# Substitutions in an antibody Fv against a Dietzia DUF448 domain-containing protein

The target is a DUF448 domain-containing protein from Dietzia: MRVRHDQQQSAAEVRGPVRTCVGCRRRDSDSRLLRIVLDPRAAALSPDPGRRAVGRGAWVHRDQRCITTALDRKAFTRSLRITGNVSHDAISEVLETLSS

The starting Fv, with its heavy (H:) and light (L:) chains each numbered sequentially: VH: QVQLVESGGGVVRPGRSLRLSCAASGFTLSDYYMNWVRQAPGKGLEWVAYISQSGSLKYYRDSVKGRFTISRDDSKNTLYLQMNSLRTEDTAVYYCARQDDPYDPDPDPQDGMDVWGLGTTVTVSS VL: DIVMTQSPLSLSVTPGEPASISCRSSQSLLMFSGDNILDWYLQKPGHSPQLLIYLASNRASGVPDRFSGSGSGTEYTLKISRVEAEDVGVYYCMQSRLHPYTFGQGTKLEIK

A model of the two together, with the target as the first chain:
């Protein structure tokens, strides 16, 4: 197995909760990840940067590759255990703000 | 043997259309991200279009957006580039190139465009 | 768009001597996930491009160990420890951190 960054990233102390990015599947401090939640009233996925929404969250790096991989593999809806159709428009907007 | 072979190039007048094909053998297209990259005569490489592993995400360089469409037929293991409203500045050799999924759960995902076709030439001239 | 700038644009090298090619990006290619999303390609005369280096420093399969890549963030270097006649061609760096993917202008390597 090729080690991508385990040896280049020192085992730096991670303060606070650690979550798995649903894009790259690496664990990271939740301070370095964006929380995504279901907004049930809008039937839509919503960024939760303040982390105030109740319920299950999905976590992703603010990297275009991580977000596009998560979208391509339907990882947000799978991690959030969503069985119905929901809008991904807010996630696509995050993705567009990363492109220039 | 892992191989990509482009076809469908030719000489056309401005405003016409062409469809490029890229036939893959030795691997399954739906396991990879796919790209079209072009090279004008005497010039450098220029990325054109991208399709994600599932086929649900597609990206284009601005100068071809609205005119070119990347697509894939998994039953034929073939990638396509539909090129409409061709312009003289679209004249180039067109390559298809595969790109591994960098976040595949496989133990050693490789990044980068590791397999390229031989290219097919598109000439747009009046 | 991320602009990729190569230096030099042309390089003439005596066989057996080292060569070094720089690539600078207008934005960091270092992802939050830790990868530097920078590739190097060689296009030999009359051939398709071939991958040399991915993720800034990993050699692609079949690439001789005289090729090495380094760098992070906005500055990257390809080194050839001992240039051989078969190394002639145009070298490109490319970023794939953000769409649209962008190449450097190319560096033509010739043998003296």
């Amino acid at each position: 197995m090729r080690v991508r960054h385990d040896q280049q990233q020192s085992a730096a102390e991670v303060r606070g909760p650690v979550r798995t990015c649903v894009g790259c599947r690496r664990r990271d401090s939740d301070s370095r990840l964006l929380r995504i939640v279901l907004d049930p009233r809008a039937a839509a996925l919503s960024p939760d940067p303040g982390r105030r929404a109740v319920g299950r969250g999905a976590w992703v790096h603010r990297d275009q590759r991580c977000i596009t991989t998560a979208l391509d593999r339907k990882a947000f809806t799978r991690s959030l255990r969503i069985t119905g159709n929901v809008s991904h428009d807010a996630i696509s907007e995050v993705l567009e703000t990363l492109s220039s | 043997q892992v191989q990509l072979v482009e076809s469908g190039g030719g000489v056309v007048r401005p405003g016409r259309s062409l469809r490029l094909s890229c036939a893959a053998s030795g691997f399954t297209l739906s396991d990879y991200y796919m790209n079209w990259v072009r090279q004008a005569p005497g010039k450098g490489l220029e990325w054109v279009a991208y399709i994600s592993q599932s086929g649900s995400l597609k990206y284009y360089r601005d100068s071809v957006k609205g005119r070119f469409t990347i697509s894939r037929d998994d039953s034929k293991n073939t990638l396509y580039l539909q090129m409409n409203s061709l312009r003289t500045e679209d004249t180039a050799v067109y390559y298809c190139a595969r790109q591994d999924d960098p976040y595949d759960p496989d133990p050693d995902p490789q990044d980068g465009m590791d397999v390229w076709g031989l290219g097919t030439t598109v000439t747009v001239s009046s | 768009d991320i602009v990729m700038t190569q230096s030099p644009l042309s390089l003439s090298v005596t066989p057996g001597e080292p060569a070094s090619i720089s690539c600078r990006s207008s934005q960091s290619l270092l992802m939050f996930s830790g990868d530097n999303i920078l590739d190097w390609y060689l296009q030999k005369p009359g051939h398709s491009p071939q991958l040399l280096i991915y993720l800034a420093s990993n050699r692609a399969s079949g690439v001789p160990d005289r090729f090495s890549g380094s760098g992070s963030g906005t500055e990257y270097t390809l080194k050839i420890s001992r240039v051989e006649a078969e190394d002639v061609g145009v070298y490109y760096c490319m970023q794939s951190r953000l769409h649209p993917y962008t190449f450097g202008q190319g560096t033509k390597l010739e043998i003296k």

All structures and outcomes here are computed from models of the interface, not measured.

## Candidate 1: H:S56D

Under H:S56D, predicted binding is impaired relative to the starting design, our first reference. H:S56, in CDR-H2, hydrogen bonds to D72 (target residues carry no prefix). Aspartate trades that bond for a salt bridge with K74, and L:F32 loses contacts elsewhere. Replacing a hydrogen bond donor with a negative charge near D72 probably costs more than the bridge returns.

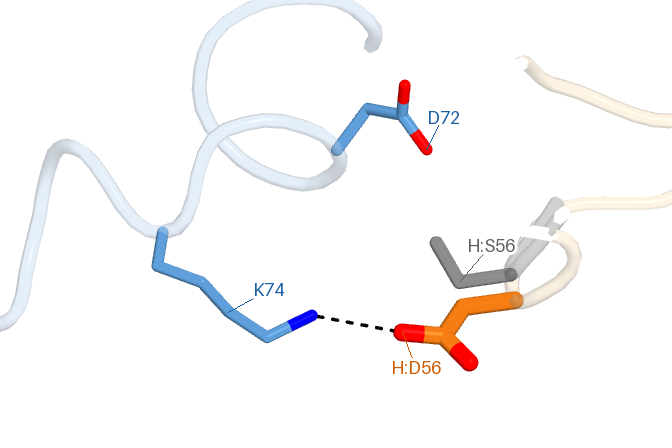
H:S56D near D72 and K74, with the old side chain gray, the new one orange and target residues blue. Throughout, dashed lines are the polar contacts of just the one model drawn; only those that persist from model to model count as bonds in the text.

## Candidate 2: H:Y103P

Predicted binding strength for the H:Y103P variant is lower than for the reference. H:Y103, in CDR-H3, lies against G23, C24, R65, C66 and T69, and its backbone hydrogen bonds to R73. With proline, the Fv cannot be placed reliably. Proline offers much less surface than an aromatic ring and also restricts the backbone, so either could be responsible.

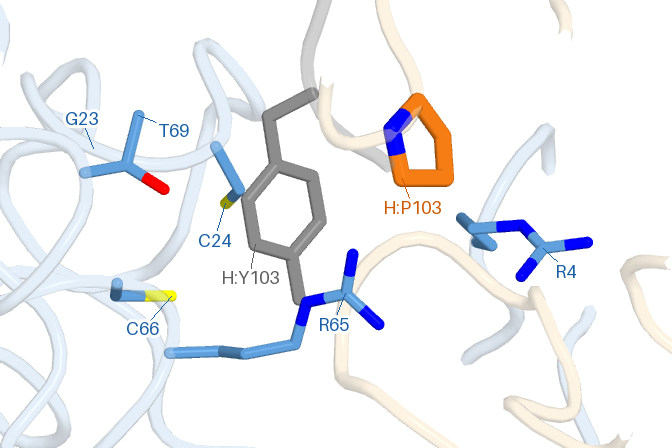
H:Y103P with G23, C24, R65, C66 and T69.

## Candidate 3: L:S33V

Owing to L:S33V, the modelled complex weakens sharply. L:S33, in CDR-L1, rests against H61 while its backbone hydrogen bonds to R26 and D63. The valine variant has no dependable binding geometry. With the main chain this close to the target, a branched, nonpolar side chain may be hard to accommodate.

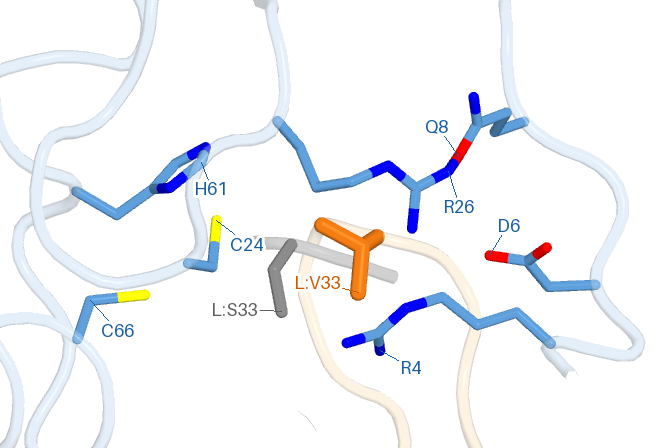
L:S33V with nearby C24, R26, H61 and C66.

## Candidate 4: H:P102S

The short version for H:P102S: worse binding is expected. The CDR-H3 proline contacts R65 and makes a backbone hydrogen bond to R4, whereas serine only grazes R73. The Fv shifts, neighbouring H:Y103 loses its packing against R65 and C66, and H:S56 lets go of D72. The rigid proline may help hold the aromatic ring in place.

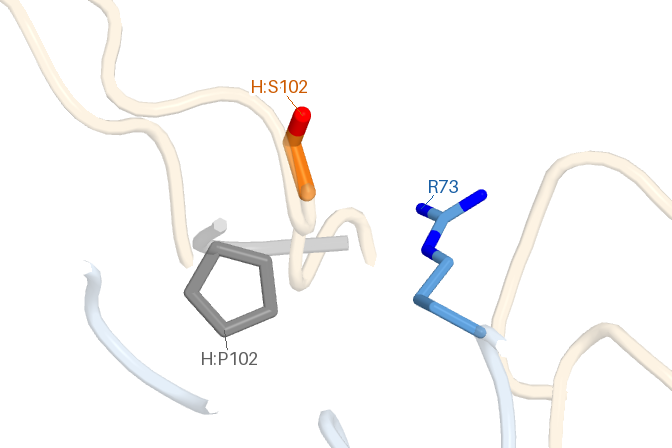
H:P102S near R73, with the old binder laid onto the new pose.

## Candidate 5: H:L57P/L:M31L/L:S96G/L:R97N

Modelling suggests that, with H:L57P/L:M31L/L:S96G/L:R97N, the binder loses a great deal of affinity. In the reference, H:L57 contacts T68, L:M31 lies against D63 and R65, L:S96 hydrogen bonds to R65, and L:R97 only brushes Q64 and R65.

The variant's placement is too uncertain to read new contacts. Proline could distort CDR-H2, and glycine removes a CDR-L3 hydroxyl that holds R65, but no single substitution can be blamed.

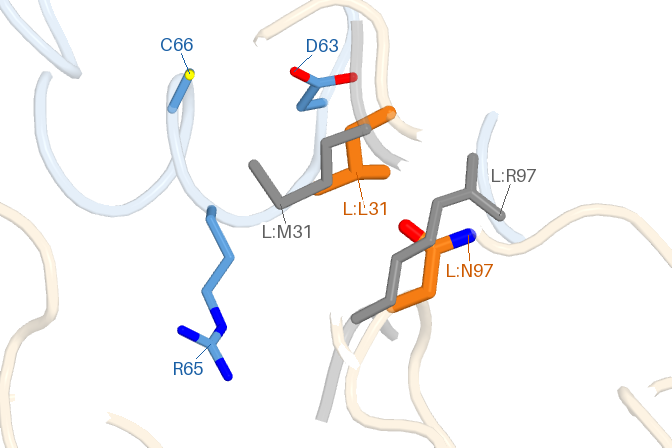
L:M31L and L:R97N with D63, R65 and C66.

## Candidate 6: H:P109I/L:F32N/L:D35S/L:L55D

H:P109I/L:F32N/L:D35S/L:L55D seems to diminish predicted affinity. H:I109 lacks the proline's backbone hydrogen bond to R2, and L:S35 gives up the aspartate's salt bridge with R26 and contact with H5. L:N32 loses the backbone bond to R32 but adds side-chain hydrogen bonds to D63 and the R62 backbone. L:L55D swaps a glancing contact with R2 for one with R65. The lost salt bridge is a plausible cost, though it is not tested alone.

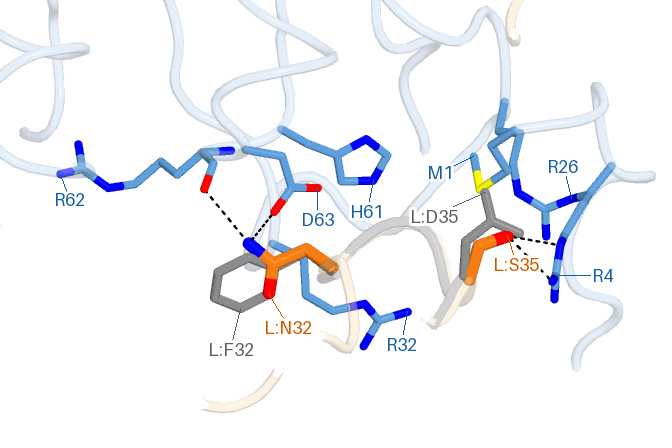
L:F32N and L:D35S with R26, R32, H61, R62 and D63.

## Candidate 7: H:Y103F/L:F32H/L:R97N/L:L98I

Under H:Y103F/L:F32H/L:R97N/L:L98I, predicted binding is improved, and this becomes the reference. H:F103 covers the same patch as tyrosine, although the backbone bond to R73 is gone. L:H32 keeps phenylalanine's packing along H61, R62 and D63. It loses the backbone bond to R32, but its polar ring adds hydrogen bonds to D63 and the R62 backbone.

In CDR-L3, L:N97 stays as peripheral as the arginine, while L:I98 keeps its contacts with the target's Q64 and L98 and also reaches S99. The new hydrogen bonds and packing may both help, but the credit belongs to the set.

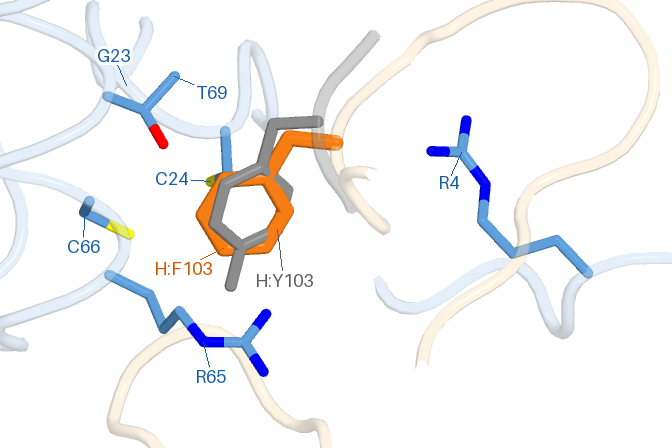
H:Y103F with G23, C24, R65, C66 and T69.

## Candidate 8: L:S33W

Computed binding strength for the L:S33W variant is far lower than for the reference. Serine sits close to R26, H61 and D63, and with tryptophan no trustworthy arrangement emerges. As with valine, the likely trouble is a side chain that interferes with the loop's close approach.

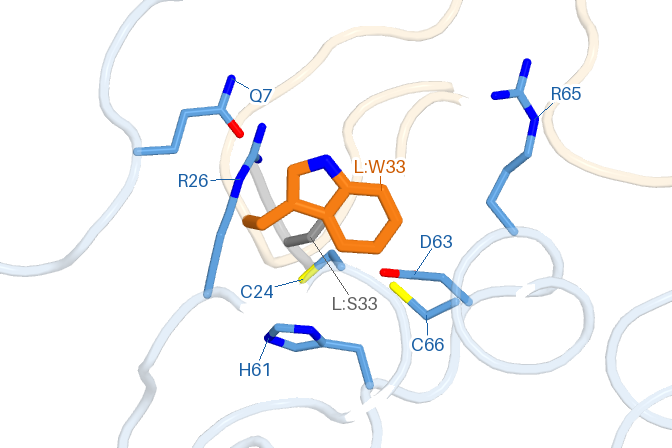
L:S33W laid onto the earlier design's pose, near R26, H61 and D63.

## Candidate 9: H:Q53R

Owing to H:Q53R, the modelled complex strengthens, so arginine joins the reference. This CDR-H2 position makes a backbone hydrogen bond to D72 before and after. The new positive charge lies near R73, which would normally be unfavourable, and L:I98 loses touch with S99. The contacts do not explain this gain.

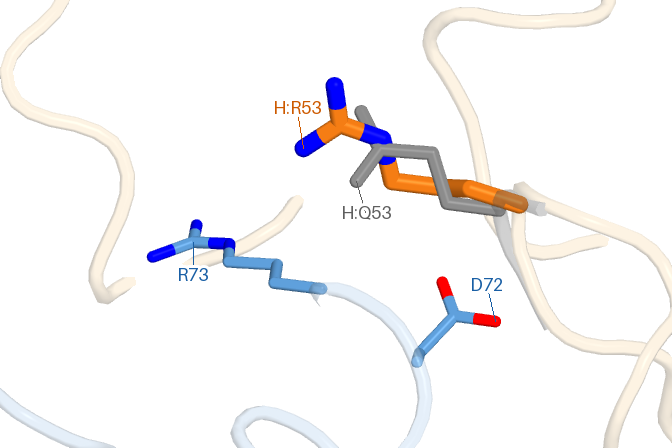
H:Q53R beside D72 and R73.

## Candidate 10: H:S52H/H:D101W/H:D111Y/L:G34Y

The short version for H:S52H/H:D101W/H:D111Y/L:G34Y: much worse binding is predicted. In the reference, H:S52 hydrogen bonds to D72, H:D101 and H:D111 form salt bridges with R73 and R65 respectively, and L:G34 just reaches R26. The variant cannot be positioned with any certainty. Every substitution puts a ring in place of a small residue, so crowding and lost charge pairing are both reasonable suspects.

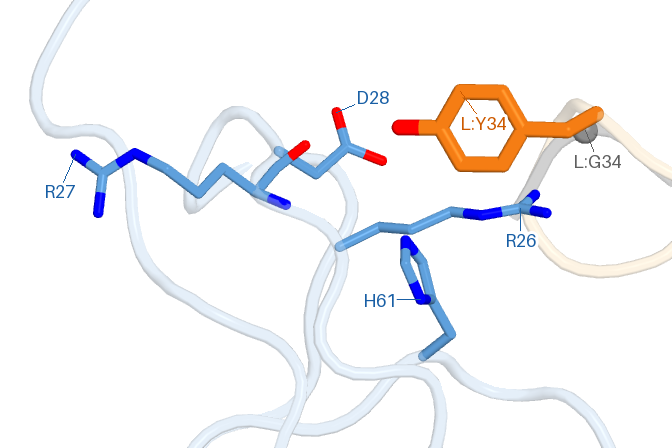
L:G34Y laid onto the earlier design's pose, near R26, R27, D28 and H61.

## Candidate 11: L:I37T

Modelling suggests that, with L:I37T, the binder retains about the same affinity. Threonine at this CDR-L1 position packs against R65, which isoleucine only skims in the reference. L:I98 also gains packing, but L:S96 loses its backbone hydrogen bond to R65. These changes may cancel, and the reference keeps isoleucine.

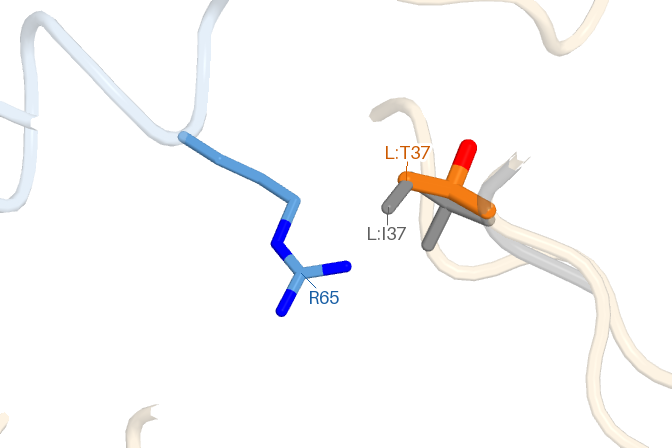
L:I37T beside R65.

## Candidate 12: L:S33H

L:S33H seems to diminish computed affinity. Histidine leans on R26 but lacks serine's backbone hydrogen bonds to R26 and D63, and neighbouring L:H32 loses its own backbone bond to D63. The penalty is milder than for valine or tryptophan, so size alone is not the explanation. Serine may suit this spot by being both small and polar.

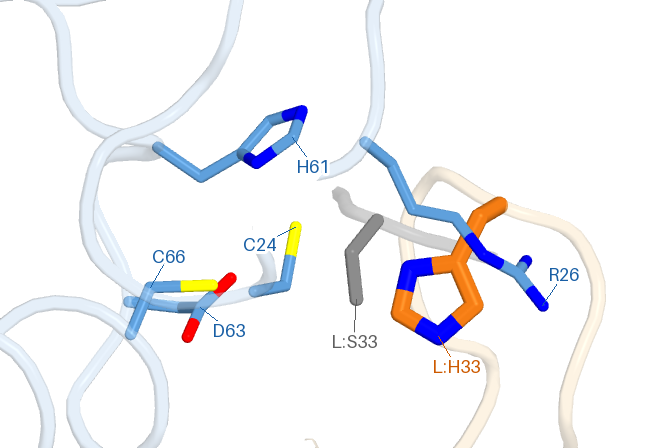
L:S33H with C24, R26, H61, D63 and C66.

## Candidate 13: H:R53E

Under H:R53E, predicted binding is impaired. Glutamate keeps the backbone hydrogen bond to D72 and gains a salt bridge with R73, but it also brings a negative charge close to D72. Since arginine beats both glutamine and glutamate here, complementing D72 may matter more than pairing with R73. That reading also fits H:S56D.

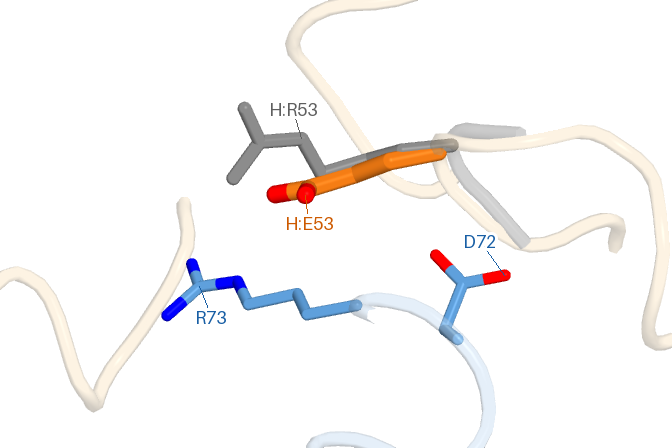
H:R53E beside D72 and R73.

## Candidate 14: H:D100P

Predicted binding strength for the H:D100P variant is higher than for the reference, which it replaces. Neither residue makes a lasting target contact from this CDR-H3 position. Elsewhere, L:S33 gains packing against R26 and L:I37 against R65, while L:M31 and L:H32 lose contacts around R62 and D63. Proline may steady CDR-H3 in a useful shape, but the contacts alone do not account for the gain.

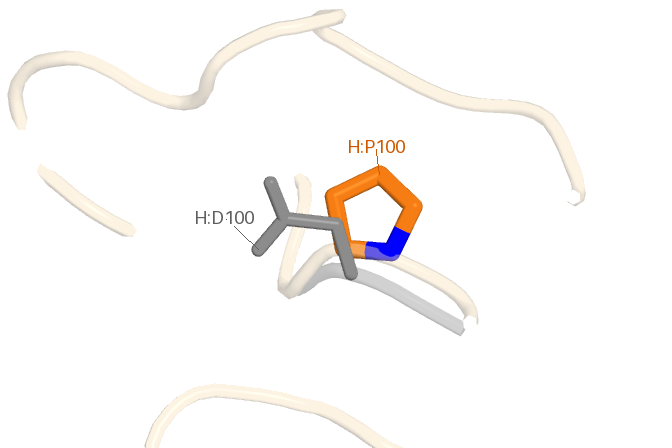
H:D100P, with no target residue close enough to be drawn.

## Candidate 15: H:D101N

Owing to H:D101N, the modelled complex weakens greatly. The salt bridge with R73 gives way to a hydrogen bond with T69, and CDR-H2 loosens as H:S56 loses D72 and H:Y59 loses T68. Asparagine is nearly the same size as aspartate, which points to the negative charge as the feature that matters.

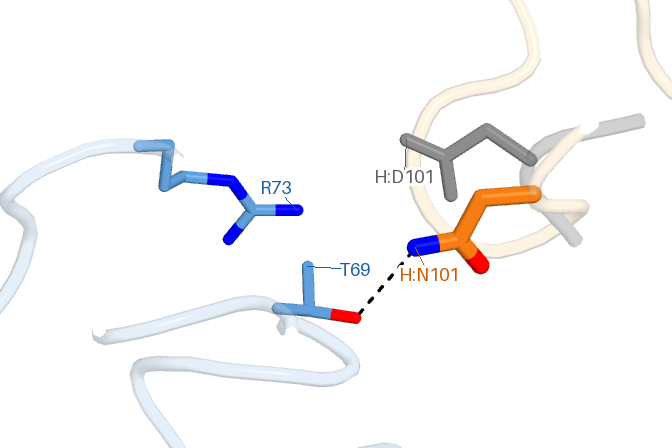
H:D101N with T69 and R73.

## Candidate 16: H:F103G

The short version for H:F103G: binding is expected to be worse. Phenylalanine spans G23, C24, R65, C66 and T69, whereas glycine makes only faint contact with G23, T69 and R73. CDR-L1 recovers some contacts, apparently not enough to compensate. Together with the proline variant, this argues for a broad ring here.

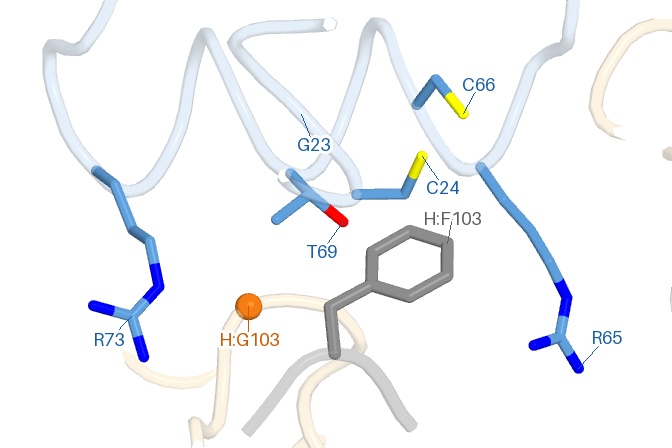
H:F103G with G23, C24, R65, C66, T69 and R73.

## Candidate 17: H:D111S

Modelling suggests that, with H:D111S, the binder loses affinity. Aspartate forms a salt bridge with R65, which serine hardly reaches. The Fv shifts, and R65 gains a backbone hydrogen bond from H:Q110 while losing the one from L:S96. A short, neutral side chain seems a poor replacement for the charge pair.

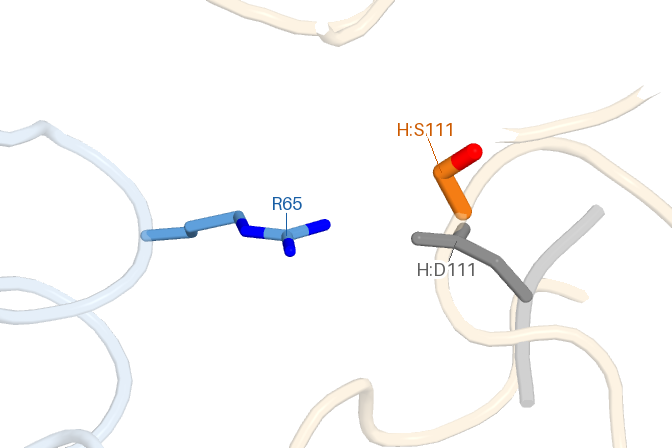
H:D111S beside R65.

## What the predictions favour against this target

The best design is candidate 14, which carries H:Q53R/H:D100P/H:Y103F/L:F32H/L:R97N/L:L98I. It is predicted to bind far better than the start, and its interface is modelled with confidence.

Its sequence: VH: QVQLVESGGGVVRPGRSLRLSCAASGFTLSDYYMNWVRQAPGKGLEWVAYISRSGSLKYYRDSVKGRFTISRDDSKNTLYLQMNSLRTEDTAVYYCARQPDPFDPDPDPQDGMDVWGLGTTVTVSS VL: DIVMTQSPLSLSVTPGEPASISCRSSQSLLMHSGDNILDWYLQKPGHSPQLLIYLASNRASGVPDRFSGSGSGTEYTLKISRVEAEDVGVYYCMQSNIHPYTFGQGTKLEIK

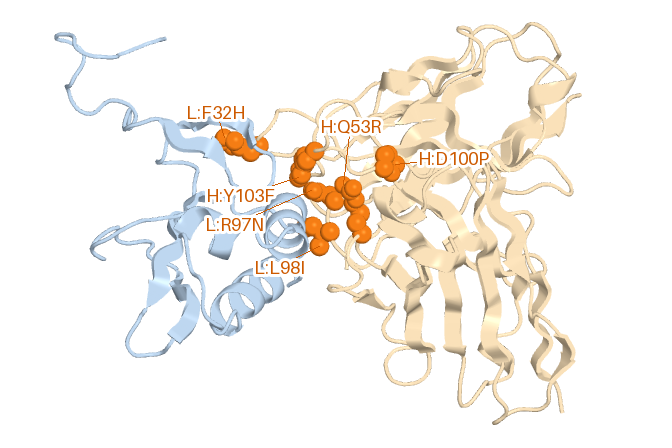
The whole final complex, with the target pale blue, the binder pale orange and side chains that differ from the start as orange spheres.

The predictions favour a binder that grips the helical stretch from Q64 to R73. CDR-H3 supplies acids for its arginines, with H:D101 and H:D104 pairing with R73 and H:D111 with R65. Neutralising H:D111 is costly, and neutralising H:D101 especially so. The same loop does best with an aromatic ring at H:103, covering G23, C24 and the helix, and with prolines at H:100 and H:102.

Around D72, the favoured design keeps small hydrogen bond donors at H:S52, H:S54 and H:S56, with arginine at H:53. Acids at H:53 or H:56 fare worse even when they form a salt bridge. Nearby, H:L57 and H:Y59 provide packing against T68.

On the light chain, L:S96 and L:H99 hydrogen bond to R65 and Q64 respectively, and serine at L:33 beats every replacement tried. L:H32, L:N97 and L:I98 are supported only as part of a group. Overall, the models argue against enlarging L:S33, stripping the ring from H:103, adding negative charge beside D72, or removing the acids that meet R65 and R73.